# Reshaping an antibody Fv against a Vibrio winged helix-turn-helix protein

The target was a winged helix-turn-helix domain-containing protein from Vibrio: MLEKNISFIVDEWQFMPNEGQIQFADSCITIDNRLTKLLEFLCLNPGLTHTRDELIEEVWSGSVLTDQVVTQAVFELRKVLKTHSKRTSSYIVTVPKRGYRFDGEVRVEKVELQKPDFLKPALQNPASQKPGQLDVNERQSPPES

The starting Fv, numbered sequentially along each chain (H: for heavy, L: for light, target residues unprefixed), was: VH: DVQLQESGPSLVKPSQTLSLTCSVTGDSYTYPGFSWIRKFPGNRLEYMGYVRLLGITSYNPSLKSRISITRDTSKNQYYLDLNSVTTEDTATYYCANLNLKYWGQGTLVTVSA VL: DIVLTQSPATLSVTPGNSVSLSCRASQSVSDALHWYQQKSHESPRLLIKFVTTLLSGIPSRFSGSGSGTDFTLSINSVETEDFGMYFCQQVLEPLWTFGGGTKLEIK

Backbone model:
């Protein structure tokens, strides 16, 4: 299993999911794991509209979470982003009767891997990787509904 | 600044597979996803599909099982394969990032016997 | 499928005059509508995202309005560089559809 240390650059701020931290121009804010997973999912899927059920399933693995938990998490993220970012409009937009959308302009930065568990050479089973294929995500996926 | 460039054949025969490559350069960042779009003669635009950073794809239902969008992140390249082409697939093909802010220059592909 | 109908198909204008381009959706797309410009021999250029948000570097003479099913792109005091094709796009439901375009040409 490969460990990834991805950060997201959105306008003037940077989100570092592995640290649960958002670096704004004038502040650094730590958010809990619940908000970290939501923001990470939104940054991986900017501009796409997600239903509350999709967020429950994709962000928190479909456990015992309710629509109220999603609404509360969105409210809290909106507050953090509104308070500390320079943007005047909301990053997380409610799409009436459909769900939520992330309207930030997102770029992705791969940070040098420091695995949460340790450096890389001990993690891979080379026999399980195809020659010439480095990204297991090259397989087709079902269309989104 | 990011630059996208399409490459591949300009002429493909009916029933063959159209294969195009999108090469992404000029930026040390990557993006959450990449898209393929085509413009037909007569200026109609069609969104063909996308691939997201983690490999999830979504395709236009009108292209159904004929389309495949794949990627090689080590080369920062994104690929379009369109099977069983007909003359109706003649178009200018563009790659773009997911939110369509950055576009390639486009490549005209003619499908002709 | 959500169908976007753009009108007029062709719009002739003298530089310096203002114009409005219409995009009408077959069902509500909320605010999930973008506008693109495409000049001859160029790639499409995103002008406005989500109805009203002007992209960096786009002249302020461009603006967008509307919601739901009816949307308008306005160009105040058209300049010669503005001639070309204009497309709307809905981004509410995959896969995202484009309008048929409006050609803006010199009168």
């Amino acid at each position: 299993m490969l460990e990834k240390n991805i950060s997201f650059i959105v306008d003037e701020w940077q989100f570092m999911p592995n640290e649960g931290q958002i670096q704004f121009a004038d502040s650094c804010i730590t958010i809990d794991n619940r908000l970290t997973k939501l923001l990470e999912f939104l940054c991986l899927n900017p501009g796409l509209t997600h239903t509350r059920d999709e967020l429950i399933e994709e962000v928190w693995s479909g456990s015992v979470l309710t629509d109220q938990v999603v609404t509360q998490a969105v409210f809290e993220l909106r507050k953090v982003l509104k308070t500390h970012s320079k943007r005047t409009s909301s990053y997380i937009v409610t799409v009436p009767k459909r769900g939520y959308r992330f309207d930030g302009e997102v770029r992705v930065e791969k940070v040098e891997l420091q695995k949460p568990d340790f450096l890389k050479p001990a993690l891979q089973n080379p026999a399980s990787q195809k020659p010439g294929q480095l990204d297991v995500n090259e397989r087709q996926s079902p269309p989104e509904s | 600044d990011v630059q996208l460039q399409e490459s591949g054949p300009s002429l493909v025969k009916p029933s063959q597979t159209l294969s195009l490559t999108c090469s992404v350069t000029g930026d040390s960042y990557t993006y959450p996803g990449f898209s393929w779009i085509r413009k037909f003669p007569g200026n109609r635009l069609e969104y063909m599909g996308y691939v997201r950073l983690l490999g999830i794809t979504s395709y236009n239902p009108s292209l159904k099982s004929r389309i495949s969008i794949t990627r090689d992140t080590s080369k920062n390249q994104y690929y379009l394969d369109l099977n069983s082409v007909t003359t109706e697939d003649t178009a200018t093909y563009y790659c773009a990032n997911l939110n369509l802010k950055y576009w390639g220059q486009g490549t005209l592909v003619t499908v002709s016997a | 499928d959500i169908v976007l109908t753009q009108s007029p198909a062709t719009l002739s204008v003298t530089p310096g005059n203002s114009v409005s381009l219409s995009c009408r959706a077959s069902q509500s797309v909320s605010d999930a509508l973008h506008w693109y410009q495409q000049k001859s021999h160029e790639s499409p250029r995103l002008l406005i995202k989500f109805v009203t948000t002007l992209l960096s570097g786009i002249p302020s003479r461009f603006s967008g309005s509307g919601s739901g099913t009816d949307f308008t792109l306005s160009i105040n005091s058209v300049e010669t560089e503005d001639f070309g094709m204009y497309f709307c796009q809905q981004v509410l439901e995959p896969l995202w559809t484009f309008g048929g375009g409006t050609k803006l040409e010199i009168k």

All structures and outcomes were computational predictions, and none was measured in a laboratory.

## The light chain near Arg98 and Arg101

The first mutant paired L:A32Y with L:L92H, and computed binding went down sharply. L:Ala32 had grazed Arg101, while L:Leu92 had rested against Arg98. The mutant could not be placed reliably on the target, so its contacts offered no explanation.

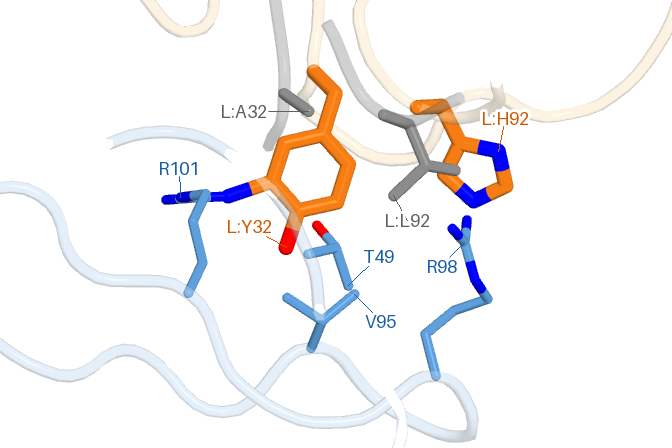
L:L92H and L:A32Y near Arg98 and Arg101, with old side chains gray, new ones orange and target residues blue. These views use one predicted model apiece and draw its polar contacts as dashes; the description keeps to bonds found in a majority of the models.

## CDR-H3 and the Gly104 loop

Together, H:N99Q and L:L95P were predicted to stabilize the complex greatly, and this mutant became the current lead. H:Asn99 had hydrogen-bonded to Glu105. In a shifted pose, glutamine lay against Pro46 and bonded to the backbone of Gly104 and Val106. Its extra methylene probably supplied the necessary reach. Neither L:Leu95 nor L:Pro95 made lasting contact, although proline may have helped shape its loop.

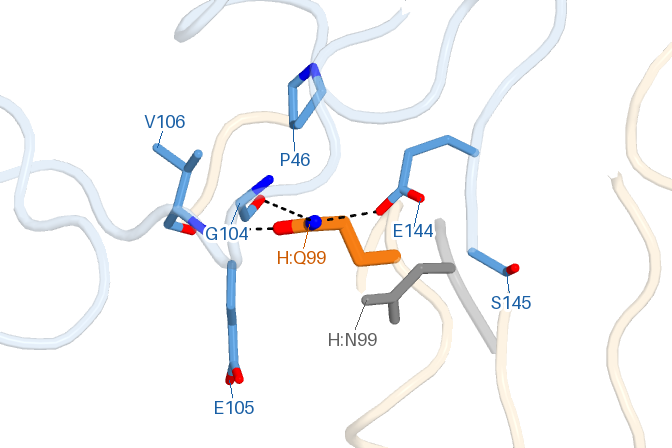
H:N99Q with target Pro46, Gly104, Glu105 and Val106.

## CDR-L1 and the heavy-chain loops

With H:Y50D, L:S30Y and L:L92E, the modelled interface deteriorated. The pose moved, and H:Asp50 lacked the tyrosine's faint contact with Leu48. L:Tyr30 leaned on Arg98, and L:Glu92 formed a salt bridge to it, but L:Glu93 lost its own. The new acid therefore seemed merely to replace an existing charge pair.

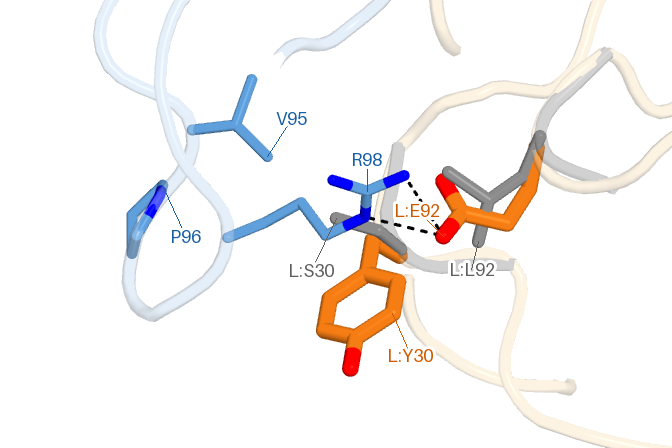
L:L92E and L:S30Y beside target Val95, Pro96 and Arg98.

Combining H:L54D, L:S30Y and L:A32E sent computed binding up, and all three swaps joined the current lead. Each old side chain had only brushed the target. After a pose shift, H:Asp54 met Met1 and Leu2, while L:Tyr30 covered Val95, Pro96 and Arg98 and hydrogen-bonded to the Pro96 backbone. L:Glu32 bonded to Thr49, touched Val95 and took over the Arg101 salt bridge from L:Asp31. Since L:S30Y had also appeared in the previous mutant, it did not guarantee a gain.

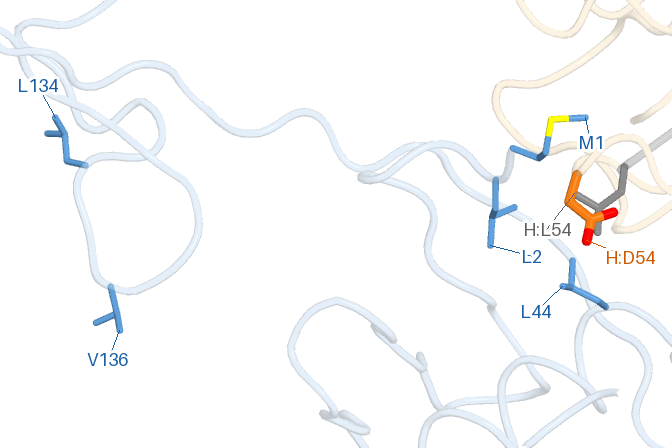
H:L54D near target Met1, Leu2 and Leu44.

The swaps H:P32S, L:Y30R and L:L92M were predicted to destabilize the complex severely. H:Pro32 had nestled among Cys43, Leu44, Pro46, Val106 and Val108. Serine gained a bond to the Cys43 backbone but left both valines, probably a poor trade in a nonpolar patch. L:Arg30 held Pro96 but gave up Val95 and Arg98, and L:Met92 exchanged packing against Arg98 for a backbone hydrogen bond.

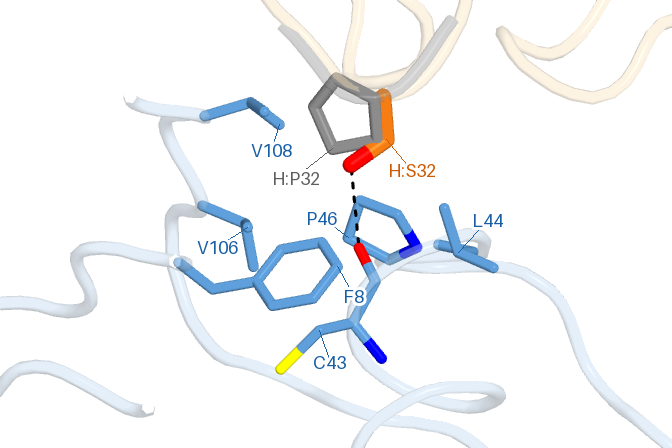
H:P32S among target Cys43, Leu44, Pro46, Val106 and Val108.

## CDR-H2 around Leu44 and Asn45

For H:R52K with H:D54T, computed binding went down. Lysine kept the arginine's hydrogen bond to Asn45 but not its packing against Leu44 and Asn45, and threonine let go of Met1 and Leu2. The pose shifted, separating H:Pro32 from Cys43. Preserving a charge and a hydrogen bond was apparently insufficient when the surrounding contact shrank.

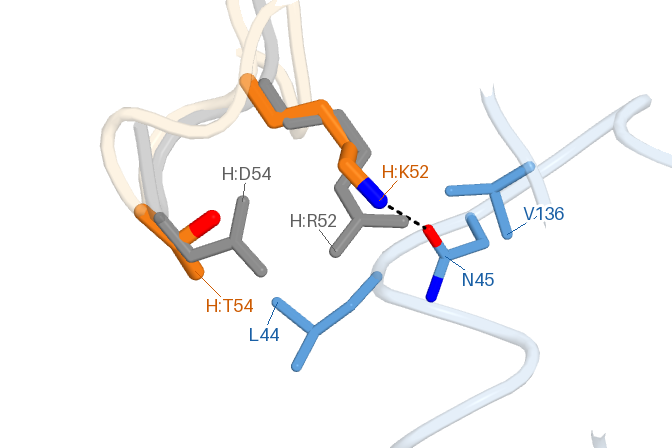
H:R52K and H:D54T beside target Leu44 and Asn45.

A mutant carrying H:Y29L, H:R52I and H:D54W made the modelled interface deteriorate badly. H:Leu29 retained the tyrosine's partners, Ile9, Arg107 and Glu109. Isoleucine, however, had no polar group to offer Asn45, and tryptophan settled on Glu40 and Leu44 instead of the target's N-terminus. The pose moved, and H:Gln99 lost its bond to Val106. The CDR-H2 swaps looked the likelier cause.

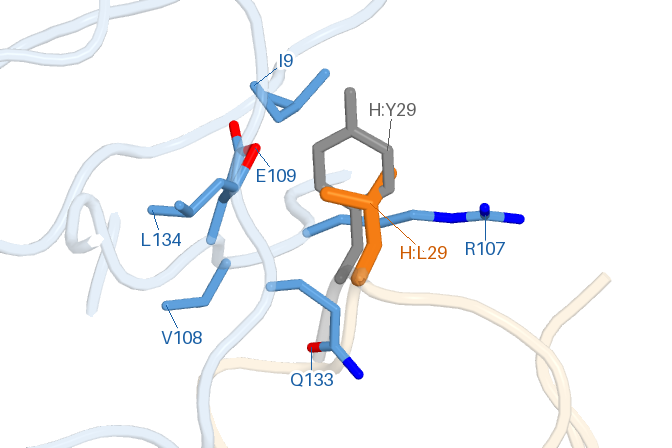
H:Y29L with target Ile9, Arg107 and Glu109.

When H:R52V, H:L53V and H:Y102T were combined, computed binding dropped steeply. H:Val52 touched Leu44 but could not bond to Asn45, H:Val53 lost the leucine's contact with Val108, and H:Thr102 lost the tyrosine's hydrogen bond to Glu105. These shorter side chains plausibly could not span the same gaps.

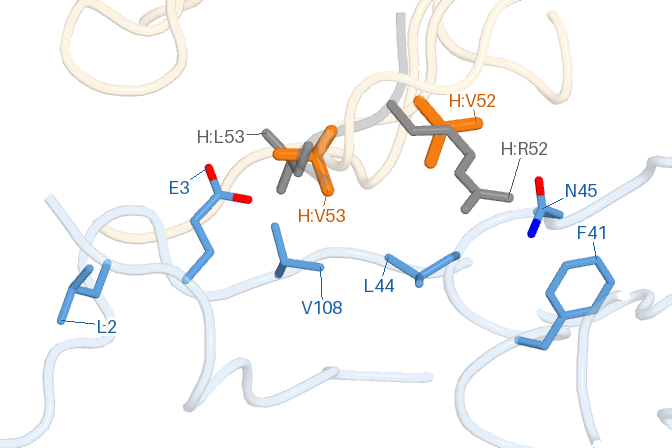
H:R52V and H:L53V near target Leu44, Asn45 and Val108.

## The Val108 strand and the light-chain flank

Introducing H:Y29R, H:L53N and L:E32D was predicted to destabilize the complex strongly. The replaced residues had engaged Ile9, the strand from Arg107 to Glu109, Thr49 and Arg101. No dependable pose emerged, so repulsion between H:Arg29 and Arg107, or insufficient reach from aspartate, remained guesses.

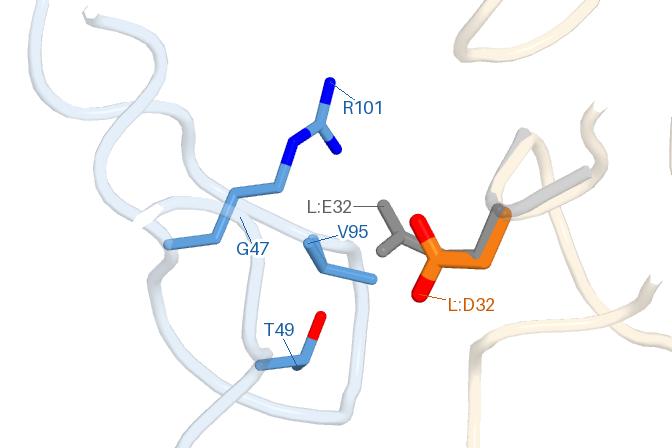
L:E32D with target Thr49, Val95 and Arg101.

Under H:P32F, H:L53Y and L:L92E, the modelled interface deteriorated markedly. Phenylalanine kept most of the proline's partners, H:Tyr53 left Val108 for Leu2, Leu44 and Asn45, and L:Glu92 paired with Arg98. Yet H:Tyr29 lost Ile9, Arg107 and Glu109 as the pose shifted. The larger rings may have displaced that part of CDR-H1.

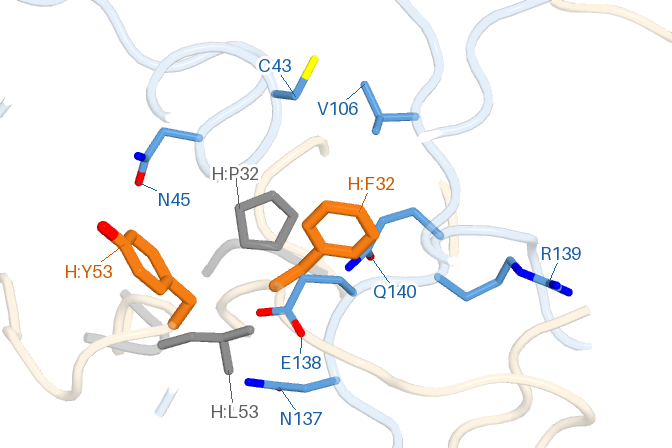
H:P32F and H:L53Y near target Cys43, Asn45 and Val106.

Another mutant joined H:P32F to L:F50W and L:L92N, and computed binding again fell far. L:Trp50 kept Arg101 and added Gly47 and a hydrogen bond to Asp103, while L:Asn92 held Arg98 only through a backbone bond. H:Phe32 lacked the proline's contacts with Cys43 and Pro46, and in the altered pose H:Thr30 lost its backbone pairing with Val108. Both phenylalanine mutants thus pointed to a disturbed CDR-H1.

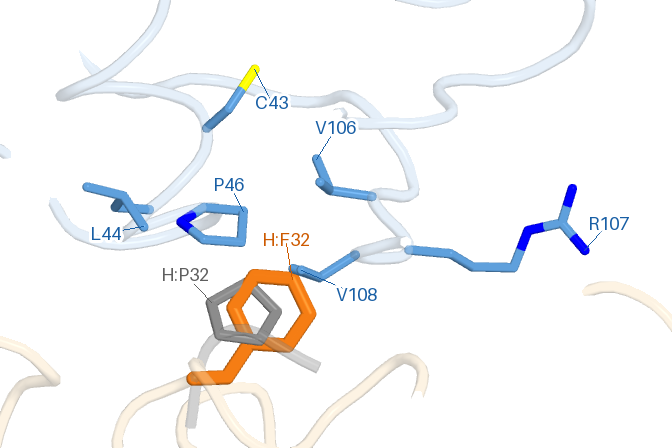
H:P32F among target Leu44, Pro46, Val106 and Val108.

## Glu105 and the neighboring loops

With H:S28G, H:Y102R and L:V51A, the modelled interface improved, and the current lead took on all three swaps. H:Arg102 turned a hydrogen bond with Glu105 into a salt bridge, a plausible source of the gain. H:Gly28 skimmed Val108 through Lys110, where serine had made no lasting contact, and L:Ala51, like the valine, stayed clear. H:Thr73 gained a backbone bond to Lys110 and L:Asp31 regained Arg101, although some packing against Leu48, Val95 and Pro96 disappeared.

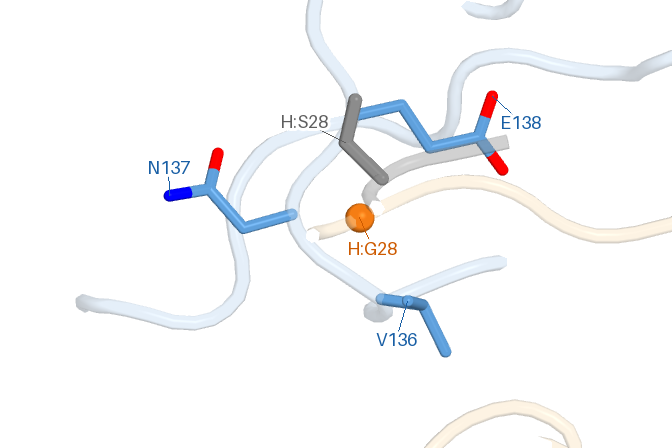
H:S28G with target Val136, Asn137 and Glu138.

The pair H:P32L and H:R52Y was predicted to destabilize the complex substantially. The Fv adopted a different pose, with leucine touching only Leu44 and Pro46. Tyrosine abandoned Asn45 for the backbones of Leu44 and Arg139. Hydrophobicity alone seemed a poor substitute for proline's compact ring, though either swap could have been responsible.

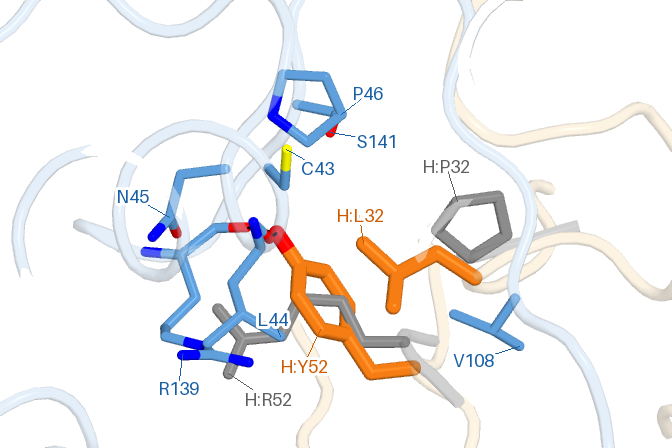
H:P32L and H:R52Y near target Leu44, Asn45, Pro46 and Arg139.

Swapping in H:D27N, H:R52Q and L:E32S left computed binding about level, so the current lead stayed. H:Asn27, like the aspartate, had no stable partner, and H:Gln52 preserved the Asn45 hydrogen bond without a charge. L:Ser32 lost the bonds to Thr49 and Arg101, and the H:Arg102–Glu105 and L:Lys49–Asp103 salt bridges broke. New packing by L:Tyr30 and L:Phe50 in the shifted pose may have compensated.

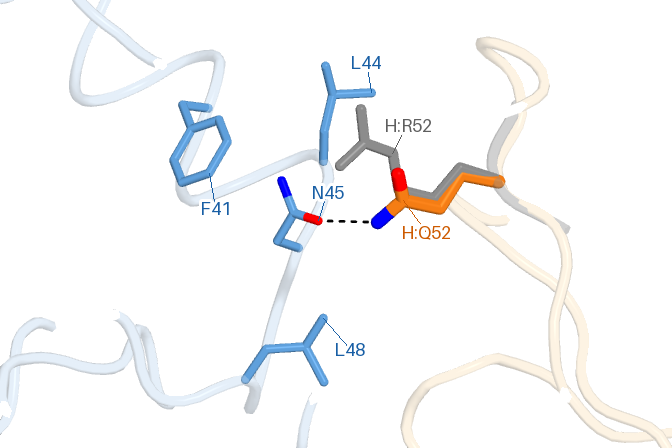
H:R52Q beside target Leu44, Asn45 and Leu48.

After H:L53E, L:Y30W and L:L92P, the modelled interface was essentially no better or worse, and the swaps were not kept. H:Glu53 traded Val108 for a salt bridge with Lys110, and L:Trp30 added Val95. These gains were perhaps offset because L:Pro92 scarcely reached Arg98, H:Gln99 lost its Val106 bond and L:Glu32 lost its Arg101 salt bridge.

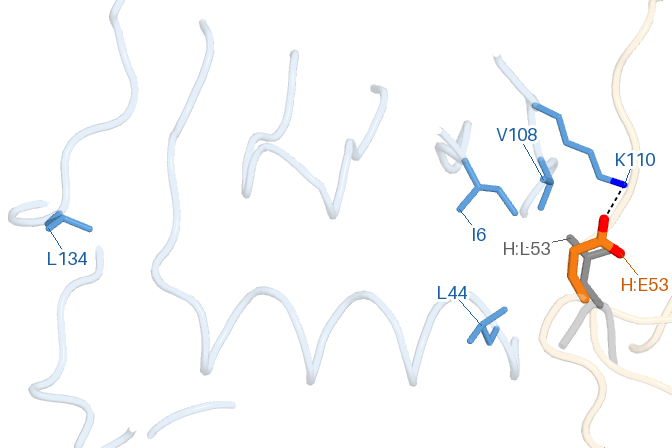
H:L53E near target Val108 and Lys110.

## The interface as a whole

The best design carried H:S28G, H:L54D, H:N99Q, H:Y102R, L:S30Y, L:A32E, L:V51A and L:L95P. Its interface was confidently modelled, and its computed binding stood far above that of the starting Fv.

Its sequence was: VH: DVQLQESGPSLVKPSQTLSLTCSVTGDGYTYPGFSWIRKFPGNRLEYMGYVRLDGITSYNPSLKSRISITRDTSKNQYYLDLNSVTTEDTATYYCANLQLKRWGQGTLVTVSA VL: DIVLTQSPATLSVTPGNSVSLSCRASQSVYDELHWYQQKSHESPRLLIKFATTLLSGIPSRFSGSGSGTDFTLSINSVETEDFGMYFCQQVLEPPWTFGGGTKLEIK

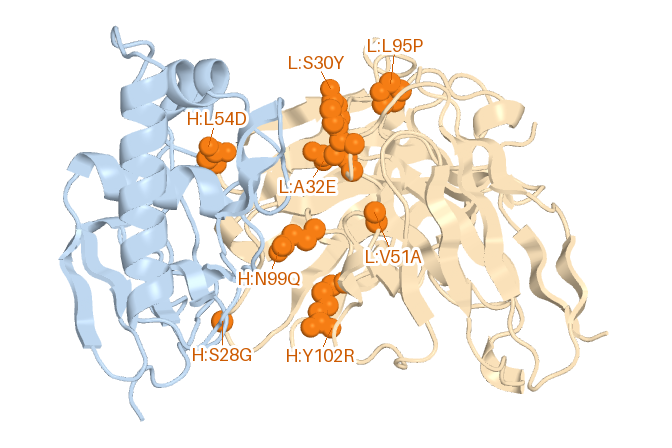
The whole final complex, with the target pale blue, the binder pale orange and side chains that differ from the start as orange spheres.

Because swaps always came in groups, the preferences at individual positions remained inferences. The predictions favored compact H:Pro32 on the nonpolar patch around Pro46 and Val106, with H:Tyr29 against Ile9 and the H:Thr30 backbone paired to Val108. They also favored a long amide at H:99 to reach the target backbone, a long hydrogen-bonding side chain such as arginine or glutamine at H:52, and aspartate at H:54. Around this core, they leaned toward complementary charges, with H:Arg102 facing Glu105 and CDR-L1 acids facing Arg101, plus an aromatic ring at L:30 beside Arg98. They disfavored mutants that replaced H:Pro32 or H:Tyr29, or put a nonpolar or aromatic residue at H:52, even when new contacts appeared elsewhere.